# Antibody Fv design against a helix-turn-helix regulator

The target is a helix-turn-helix transcriptional regulator from a Saprospiraceae bacterium.

Target sequence (residues unprefixed): MQDYNNLINQLKARKEELSLTQEQIADRMQTERVRVNELFSPKKTNMTVKTLLKLCKALNVTIQINPNSTKSSLT

Starting Fv (heavy chain H:, light chain L:, each numbered sequentially): VH: QVQLVQSGAEVKKPGSSVKVSCKASGGTFSRYTISWVRQAPGQGLEWMGGIFPGDGSTNYAQKFQGRVTITADESTSTAYMELSSLRSEDTAVYYCARPNGEYSVNQYDVWGKGTTVTVSS VL: QSVLTQPPSVSAAPGQKVTISCSGSSSNIGFYYVSWYQQLPGTAPKLLIYDDDDRPSGIPDRFSGSKSGTSATLGITGLQTGDEADYYCGTPQDGQKGAVVFGGGTKLTVL

Predicted structure:
Amino acid sequence: MQDYNNLINQLKARKEELSLTQEQIADRMQTERVRVNELFSPKKTNMTVKTLLKLCKALNVTIQINPNSTKSSLT
Amino acid sequence: QVQLVQSGAEVKKPGSSVKVSCKASGGTFSRYTISWVRQAPGQGLEWMGGIFPGDGSTNYAQKFQGRVTITADESTSTAYMELSSLRSEDTAVYYCARPNGEYSVNQYDVWGKGTTVTVSS
Amino acid sequence: QSVLTQPPSVSAAPGQKVTISCSGSSSNIGFYYVSWYQQLPGTAPKLLIYDDDDRPSGIPDRFSGSKSGTSATLGITGLQTGDEADYYCGTPQDGQKGAVVFGGGTKLTVL
């Protein structure tokens, strides 16, 4: 849950950087504004990967997978 | 099973109006956009507009702006499309359709069978 | 005219493969997901492909979708006479809130 909340907080910050309303995000996502409000709600605890990718596209960001340091960080 | 049941065929004179109904069954009416798509004889598909019954918001194709009105009655789970000032070019099959999920307003998974509207003198 | 360009017709023999193209722009196919619809004679359209390349339940895997840049492609393998139909691509368009822009349609003939 912490990683999910951290991800959503980054997307919220991006929305503020772009000065986008929920209605503008909904238009970009081709969904209803109420759905965007749900995605950003504290009560929302998950979403599908497809929905996440659509939201990222609407916010003009991509997801990168960064490997964690493994045993090399123990030196 | 989600189904969209449309009203029957209509024959109309030029200058009149037609109102087509689309009743949703087996689903949550207020959570899905209902869209209207028409097809003239031998022609392709043409989006006309849609309504989100949850808040009543509508969008219309510019071609039909001012002539089309889309409404919804949540108590009967029915959407309506009314087209005014009919012309012979409005002769078509009128479909209602619903998207394949609550997070889509398009990508129509459920379609009505269509309502034939014939405009002739 | 449709902003999405499809060939007006394609044909192939039973058991063969056919592809149907849908050409658009960065303001539609290049940004939004593409859906494909099959319309058998005298019937309503039926969703074949959504989200560029996904199949609804009940659509056999001989139907496939793909997208490259501003162009989408429907592939049909193992053609059957029952596949004779009109095929439409559809996608949203910038500047037309809530809209779906359909291609002009492609008539598939199975000879």

All structures and effects here are predicted rather than measured, and may not reflect real binding.

## 1. L:Y32→R/L:D51→S

L:Y32 in CDR-L1 rests against Q30, and L:D51 in CDR-L2 forms salt bridges with K50 and K54. With these swaps, the binder is expected to bind far less tightly than the starting design. It has no reliable placement, possibly because it loses an acid and adds positive charge near the target's lysines.

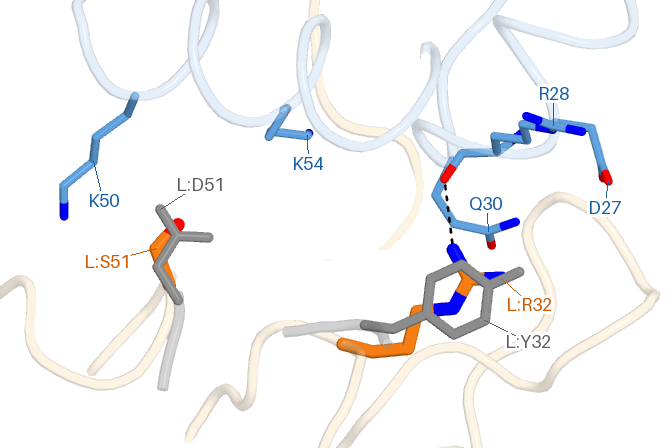
L:Y32→R/L:D51→S near Q30, K50 and K54, with old side chains gray, new ones orange and target residues blue. Here and below, any dashes link polar atoms that lie close in one sampled model; the discussion ignores those that don't recur across predictions.

## 2. H:R31→K/H:Y103→S/L:Y32→N/L:G98→L

H:R31 in CDR-H1 contacts R35 and E38. H:Y103 in CDR-H3 lies against R35 and L39, hydrogen-bonding to T31 and E38. L:Y32 contacts Q30, which L:G98 in CDR-L3 only grazes. If these swaps are introduced, predicted binding weakens sharply. No dependable pose emerges; removing both tyrosine rings plausibly costs too much packing.

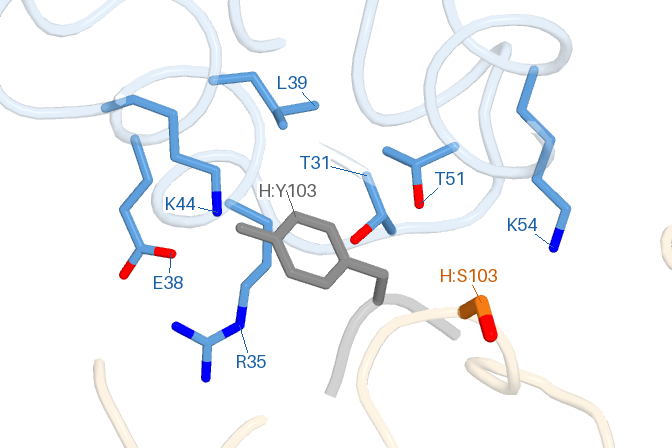
H:Y103→S laid onto the earlier pose, near T31, R35, E38 and L39.

## 3. H:V105→R/L:K97→R

H:V105 covers Q30, T31 and E32 and bonds backbone to backbone with Q30, while L:K97 pairs with E23. Together, these swaps are a predicted improvement for binding, and the mutant becomes the current lead. H:R105 keeps the backbone bond and adds salt bridges to D27 and E32; L:R97 retains the E23 bridge and adds packing. Arginine's reach and charge probably suit this acidic patch.

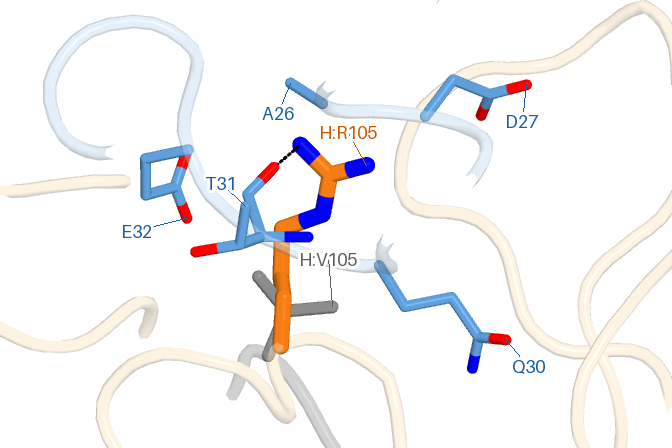
H:V105→R with D27, Q30, T31 and E32.

## 4. H:F52→K/H:Y103→R

H:F52 in CDR-H2 sits against E32 and V34, and H:Y103 against R35. With this pair, the binder is expected to bind much less tightly than the current lead. Its position becomes uncertain. Flexible cations may be poor substitutes for rings beside hydrophobic V34 and positive R35.

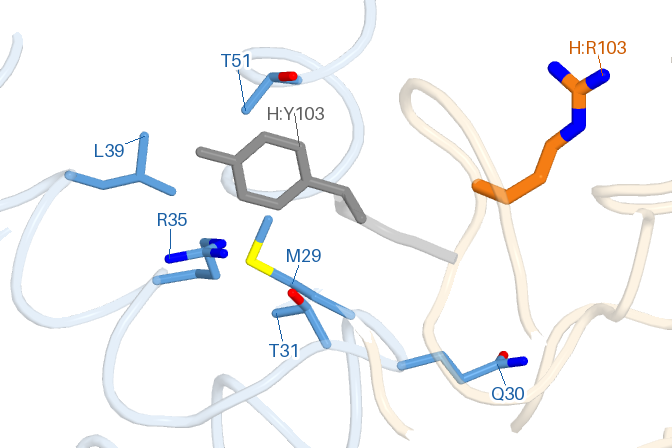
H:Y103→R laid onto the earlier pose, near T31, R35 and L39.

## 5. H:S104→V/H:R105→Y

H:S104 brushes Q30, while H:R105 bridges D27 and E32 and bonds to the Q30 and T31 backbone. If both are swapped, binding is predicted to weaken. H:V104 makes no lasting contact, and H:Y105 merely leans on Q30 and T31. Losing the polar bonds at H:105 is the likely cost.

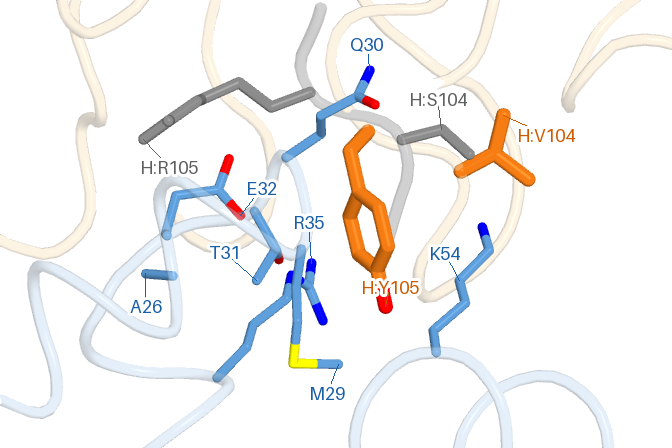
H:S104→V/H:R105→Y with Q30, T31 and E32.

## 6. H:R31→Y/H:F52→R

H:R31 now lies near the like-charged R35, and H:F52 covers E32 and V34. In the prediction, these swaps are a major setback for binding. H:Y31 only skims E32 and E38. H:R52 gains a salt bridge to E32 but leaves V34, suggesting that charge cannot replace the ring's hydrophobic contact.

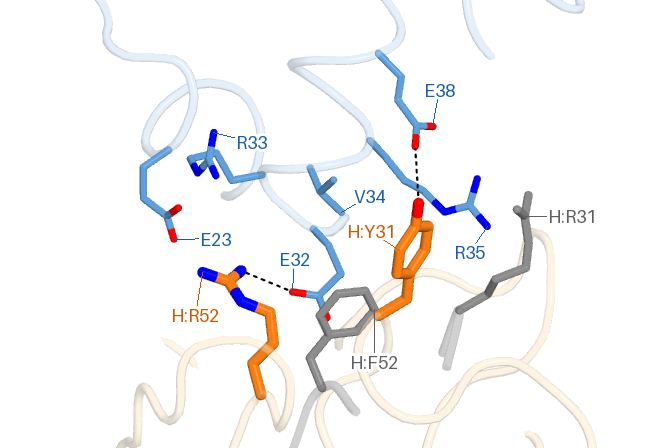
H:R31→Y/H:F52→R with E32, V34, R35 and E38.

## 7. L:Y33→D/L:G98→R

L:Y33 lies against Q30, K54 and K57, with a backbone hydrogen bond to Q30; L:G98 has no stable contact. With these swaps, the binder is expected to bind more tightly, making this the current lead. L:D33 forms a salt bridge with K54, and L:R98 with E32. Each complements the local charge, though their contributions cannot be separated.

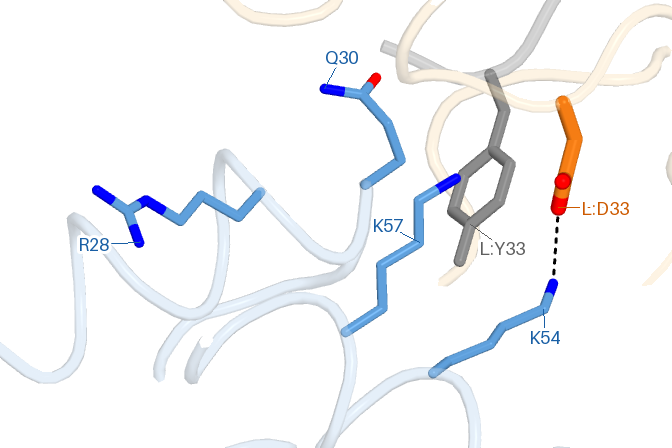
L:Y33→D with Q30, K54 and K57.

## 8. H:Y103→K/L:R97→F

H:Y103 bonds to T31 and E32 and nestles against V34 and R35, while L:R97 bridges E23 and D27. If these swaps are made, modelled binding weakens relative to the current lead. H:K103 disengages, and L:F97 touches D27 without pairing charges. Either loss could explain the decline.

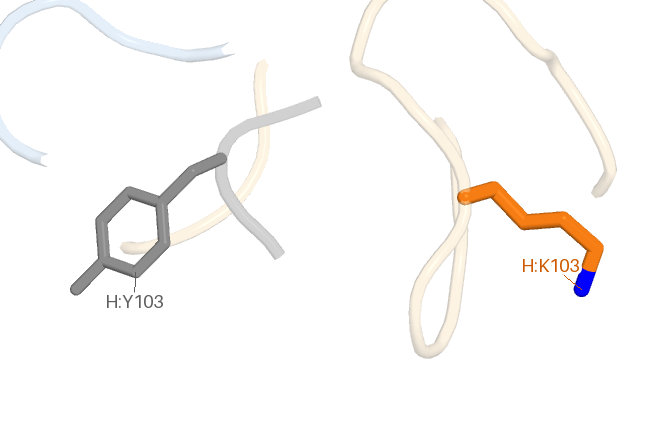
H:Y103→K, with the old binder laid onto the new pose and no target residue close enough to draw.

## 9. L:F31→L/L:P92→T

L:F31 lies against R28 and K57, and L:P92 against Q30. Introduced together, the swaps are a large predicted setback for binding. L:L31 keeps only a backbone bond to K57, L:T92 still contacts Q30, and H:N106 loses its Q30 hydrogen bond. An aromatic face may suit those long cationic side chains better than leucine does.

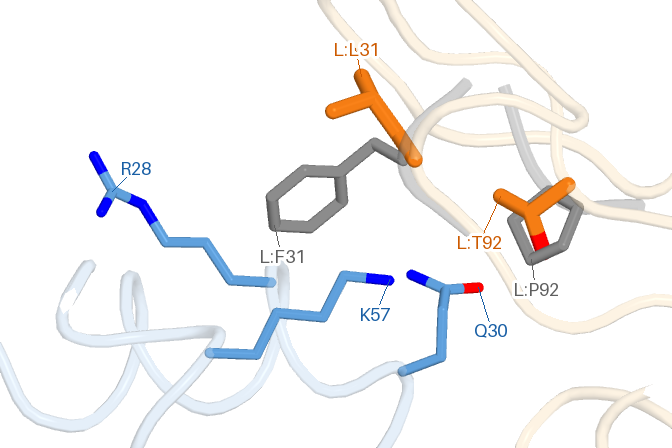
L:F31→L/L:P92→T with R28, Q30 and K57.

## 10. H:R31→K/H:R105→P/L:D33→F/L:R97→K

H:R31 has no persistent contact here. H:R105 bonds to Q30 and bridges D27 and E32, L:D33 pairs with K54, and L:R97 with E23 and D27. With these swaps, the binder is expected to bind less tightly. The pose shifts: H:K31 reaches R35 and L:K97 keeps its bridges, but L:F33 offers only packing. H:P105 loses its polar bonds, as might be expected of a residue with neither charge nor backbone NH.

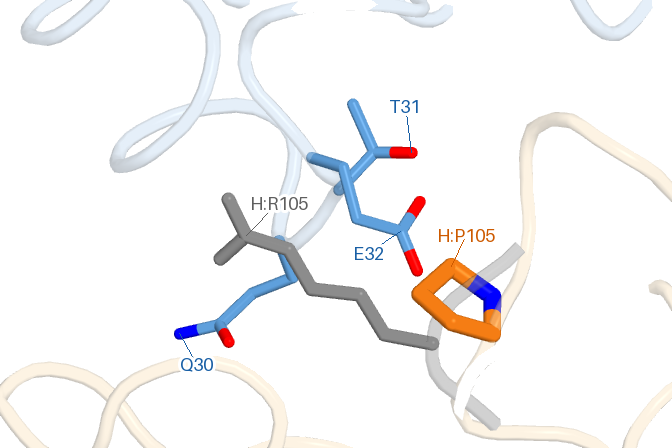
H:R105→P, with the old binder laid onto the new pose, near Q30, T31 and E32.

## 11. H:S104→H/L:P92→S

H:S104 grazes Q30, and L:P92 rests against it. If both swaps are introduced, predicted binding stays about the same, and the current lead is kept. Both new residues hydrogen-bond to Q30, but H:Y103 loses its bonds to T31 and E32, perhaps cancelling the gain.

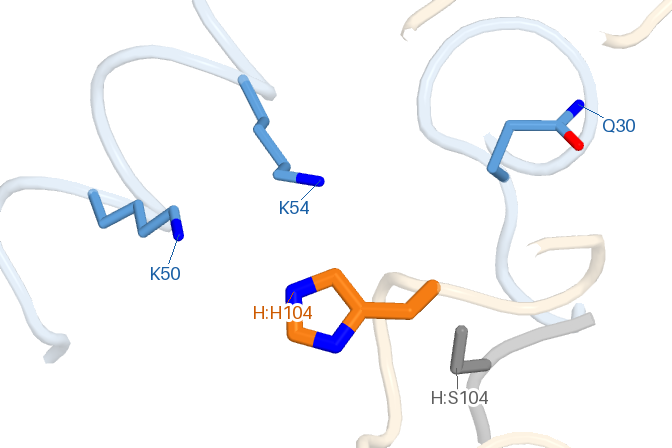
H:S104→H with Q30, K50 and K54.

## 12. H:Y103→H/L:R97→H

H:Y103 contacts T31, E32, V34 and R35, and L:R97 bridges E23 and D27. The histidines are predicted to be a severe setback for binding. H:H103 loses touch with the target, and L:H97 holds only D27. Shorter and mostly neutral, histidine seems to replace neither tyrosine's packing nor arginine's charge.

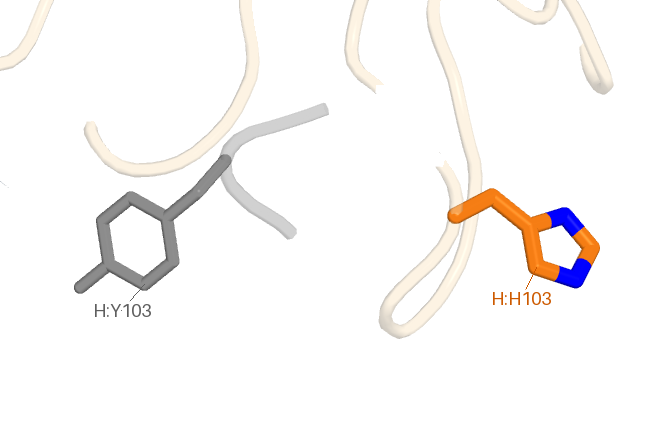
H:Y103→H, with the old binder laid onto the new pose and no target residue close enough to draw.

## 13. H:R105→V/L:R98→G

Both arginines pair with E32, and H:R105 also with D27. With the starting residues restored, the binder is expected to bind less tightly than the current lead. H:V105 and L:G98 each make backbone bonds to Q30, but the salt bridges disappear. The acidic patch probably benefits from at least one of these cations.

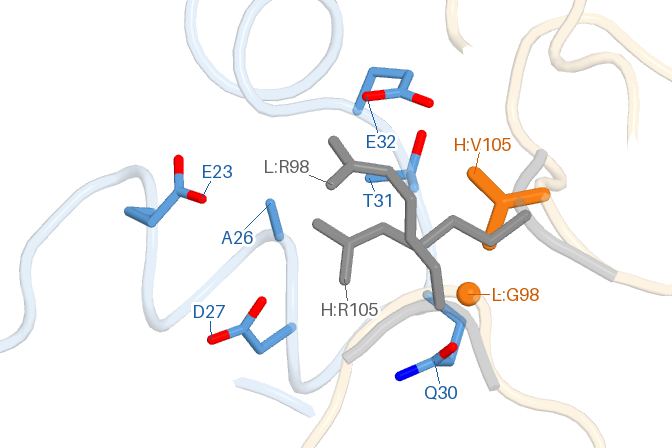
H:R105→V/L:R98→G with D27, Q30, T31 and E32.

## 14. H:R31→N/H:R105→T/L:P92→G/L:D94→E

H:R31 and L:D94 lack stable contacts, H:R105 engages D27, Q30, T31 and E32, and L:P92 touches Q30. If these swaps are introduced, binding is predicted to improve, and the mutant becomes the current lead.

H:N31 makes a backbone bond to R35. H:T105 covers Q30 through E32, keeping the backbone pairing with Q30 and adding another hydrogen bond there. L:G92 and L:E94 only skim the target. No swap can be credited alone, but arginine appears dispensable at H:105, perhaps because L:R97 and L:R98 supply the charge.

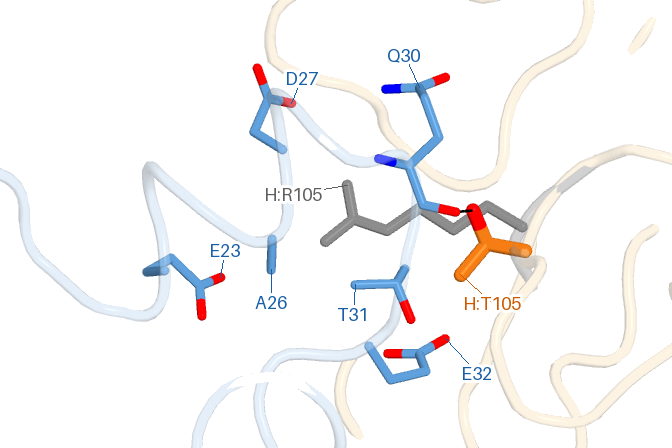
H:R105→T with D27, Q30, T31 and E32.

## 15. H:Y103→F/L:F31→L/L:Y32→R/L:R98→Y

H:Y103 lies against R35, L39 and T51 and hydrogen-bonds to E38. L:F31 contacts R28 and K57, L:Y32 contacts R28 and Q30, and L:R98 pairs with E32. This combination is a large predicted setback for binding. H:F103 still fits but lacks the hydroxyl for E38, L:L31 disengages, and L:Y98 trades its salt bridge for a hydrogen bond. These losses apparently outweigh a new bridge from L:R32 to D27.

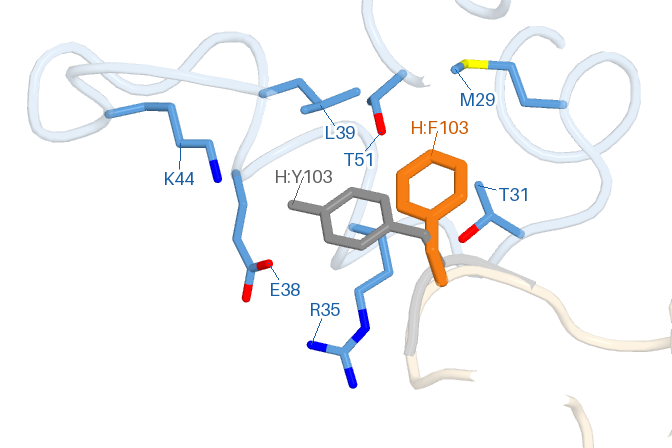
H:Y103→F with T31, R35, E38, L39 and T51.

## 16. H:N100→H/H:G101→E

Neither CDR-H3 residue holds a contact with the target. With these swaps, the binder is expected to bind about as tightly, so the current lead stays. The replacements do not engage the target either, which probably explains the neutral result.

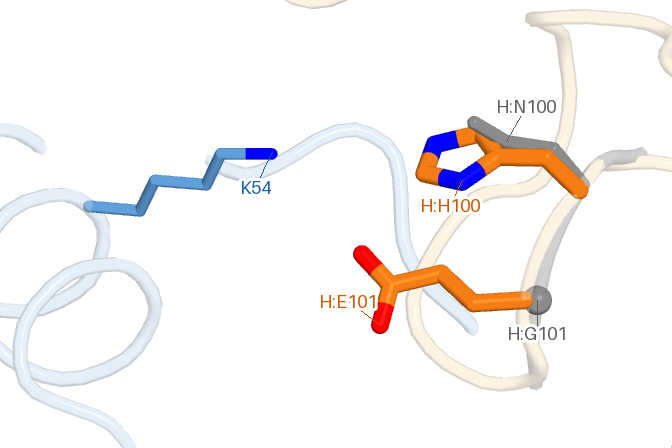
H:N100→H/H:G101→E near K54.

## What the predictions favor

The best design is mutant 14, with a confidently modelled interface and far stronger predicted binding than the start. It carries H:R31→N/H:V105→T/L:Y33→D/L:P92→G/L:D94→E/L:K97→R/L:G98→R.

Final Fv: VH: QVQLVQSGAEVKKPGSSVKVSCKASGGTFSNYTISWVRQAPGQGLEWMGGIFPGDGSTNYAQKFQGRVTITADESTSTAYMELSSLRSEDTAVYYCARPNGEYSTNQYDVWGKGTTVTVSS VL: QSVLTQPPSVSAAPGQKVTISCSGSSSNIGFYDVSWYQQLPGTAPKLLIYDDDDRPSGIPDRFSGSKSGTSATLGITGLQTGDEADYYCGTGQEGQRRAVVFGGGTKLTVL

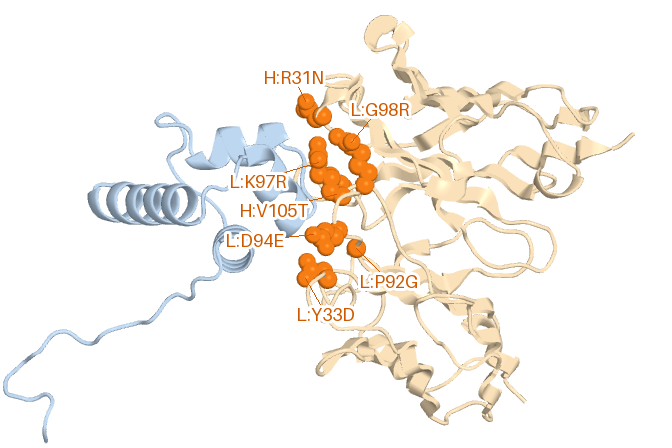
The final complex, with the target pale blue, the binder pale orange and side chains that differ from the start as orange spheres.

Every mutant combines swaps, so preferences at single positions are inferences. The predictions favor matching charge patch by patch: arginines at L:97 and L:98 for acidic E23 and E32, and aspartates at L:33, L:51 and L:54 for K50 and K54. Between these patches, H:105 should keep its backbone bond to Q30, ideally with a side chain that adds polar bonds, as threonine or arginine can.

They also favor keeping the aromatics: H:Y103 against R35 and L39 with its hydroxyl toward E38, H:F52 over V34, L:F31 against R28 and K57, and L:Y32 beside Q30. Every mutant replacing one of these fares worse. Avoid trading these rings for cations or smaller side chains, removing the charge at L:97, or placing proline or tyrosine at H:105.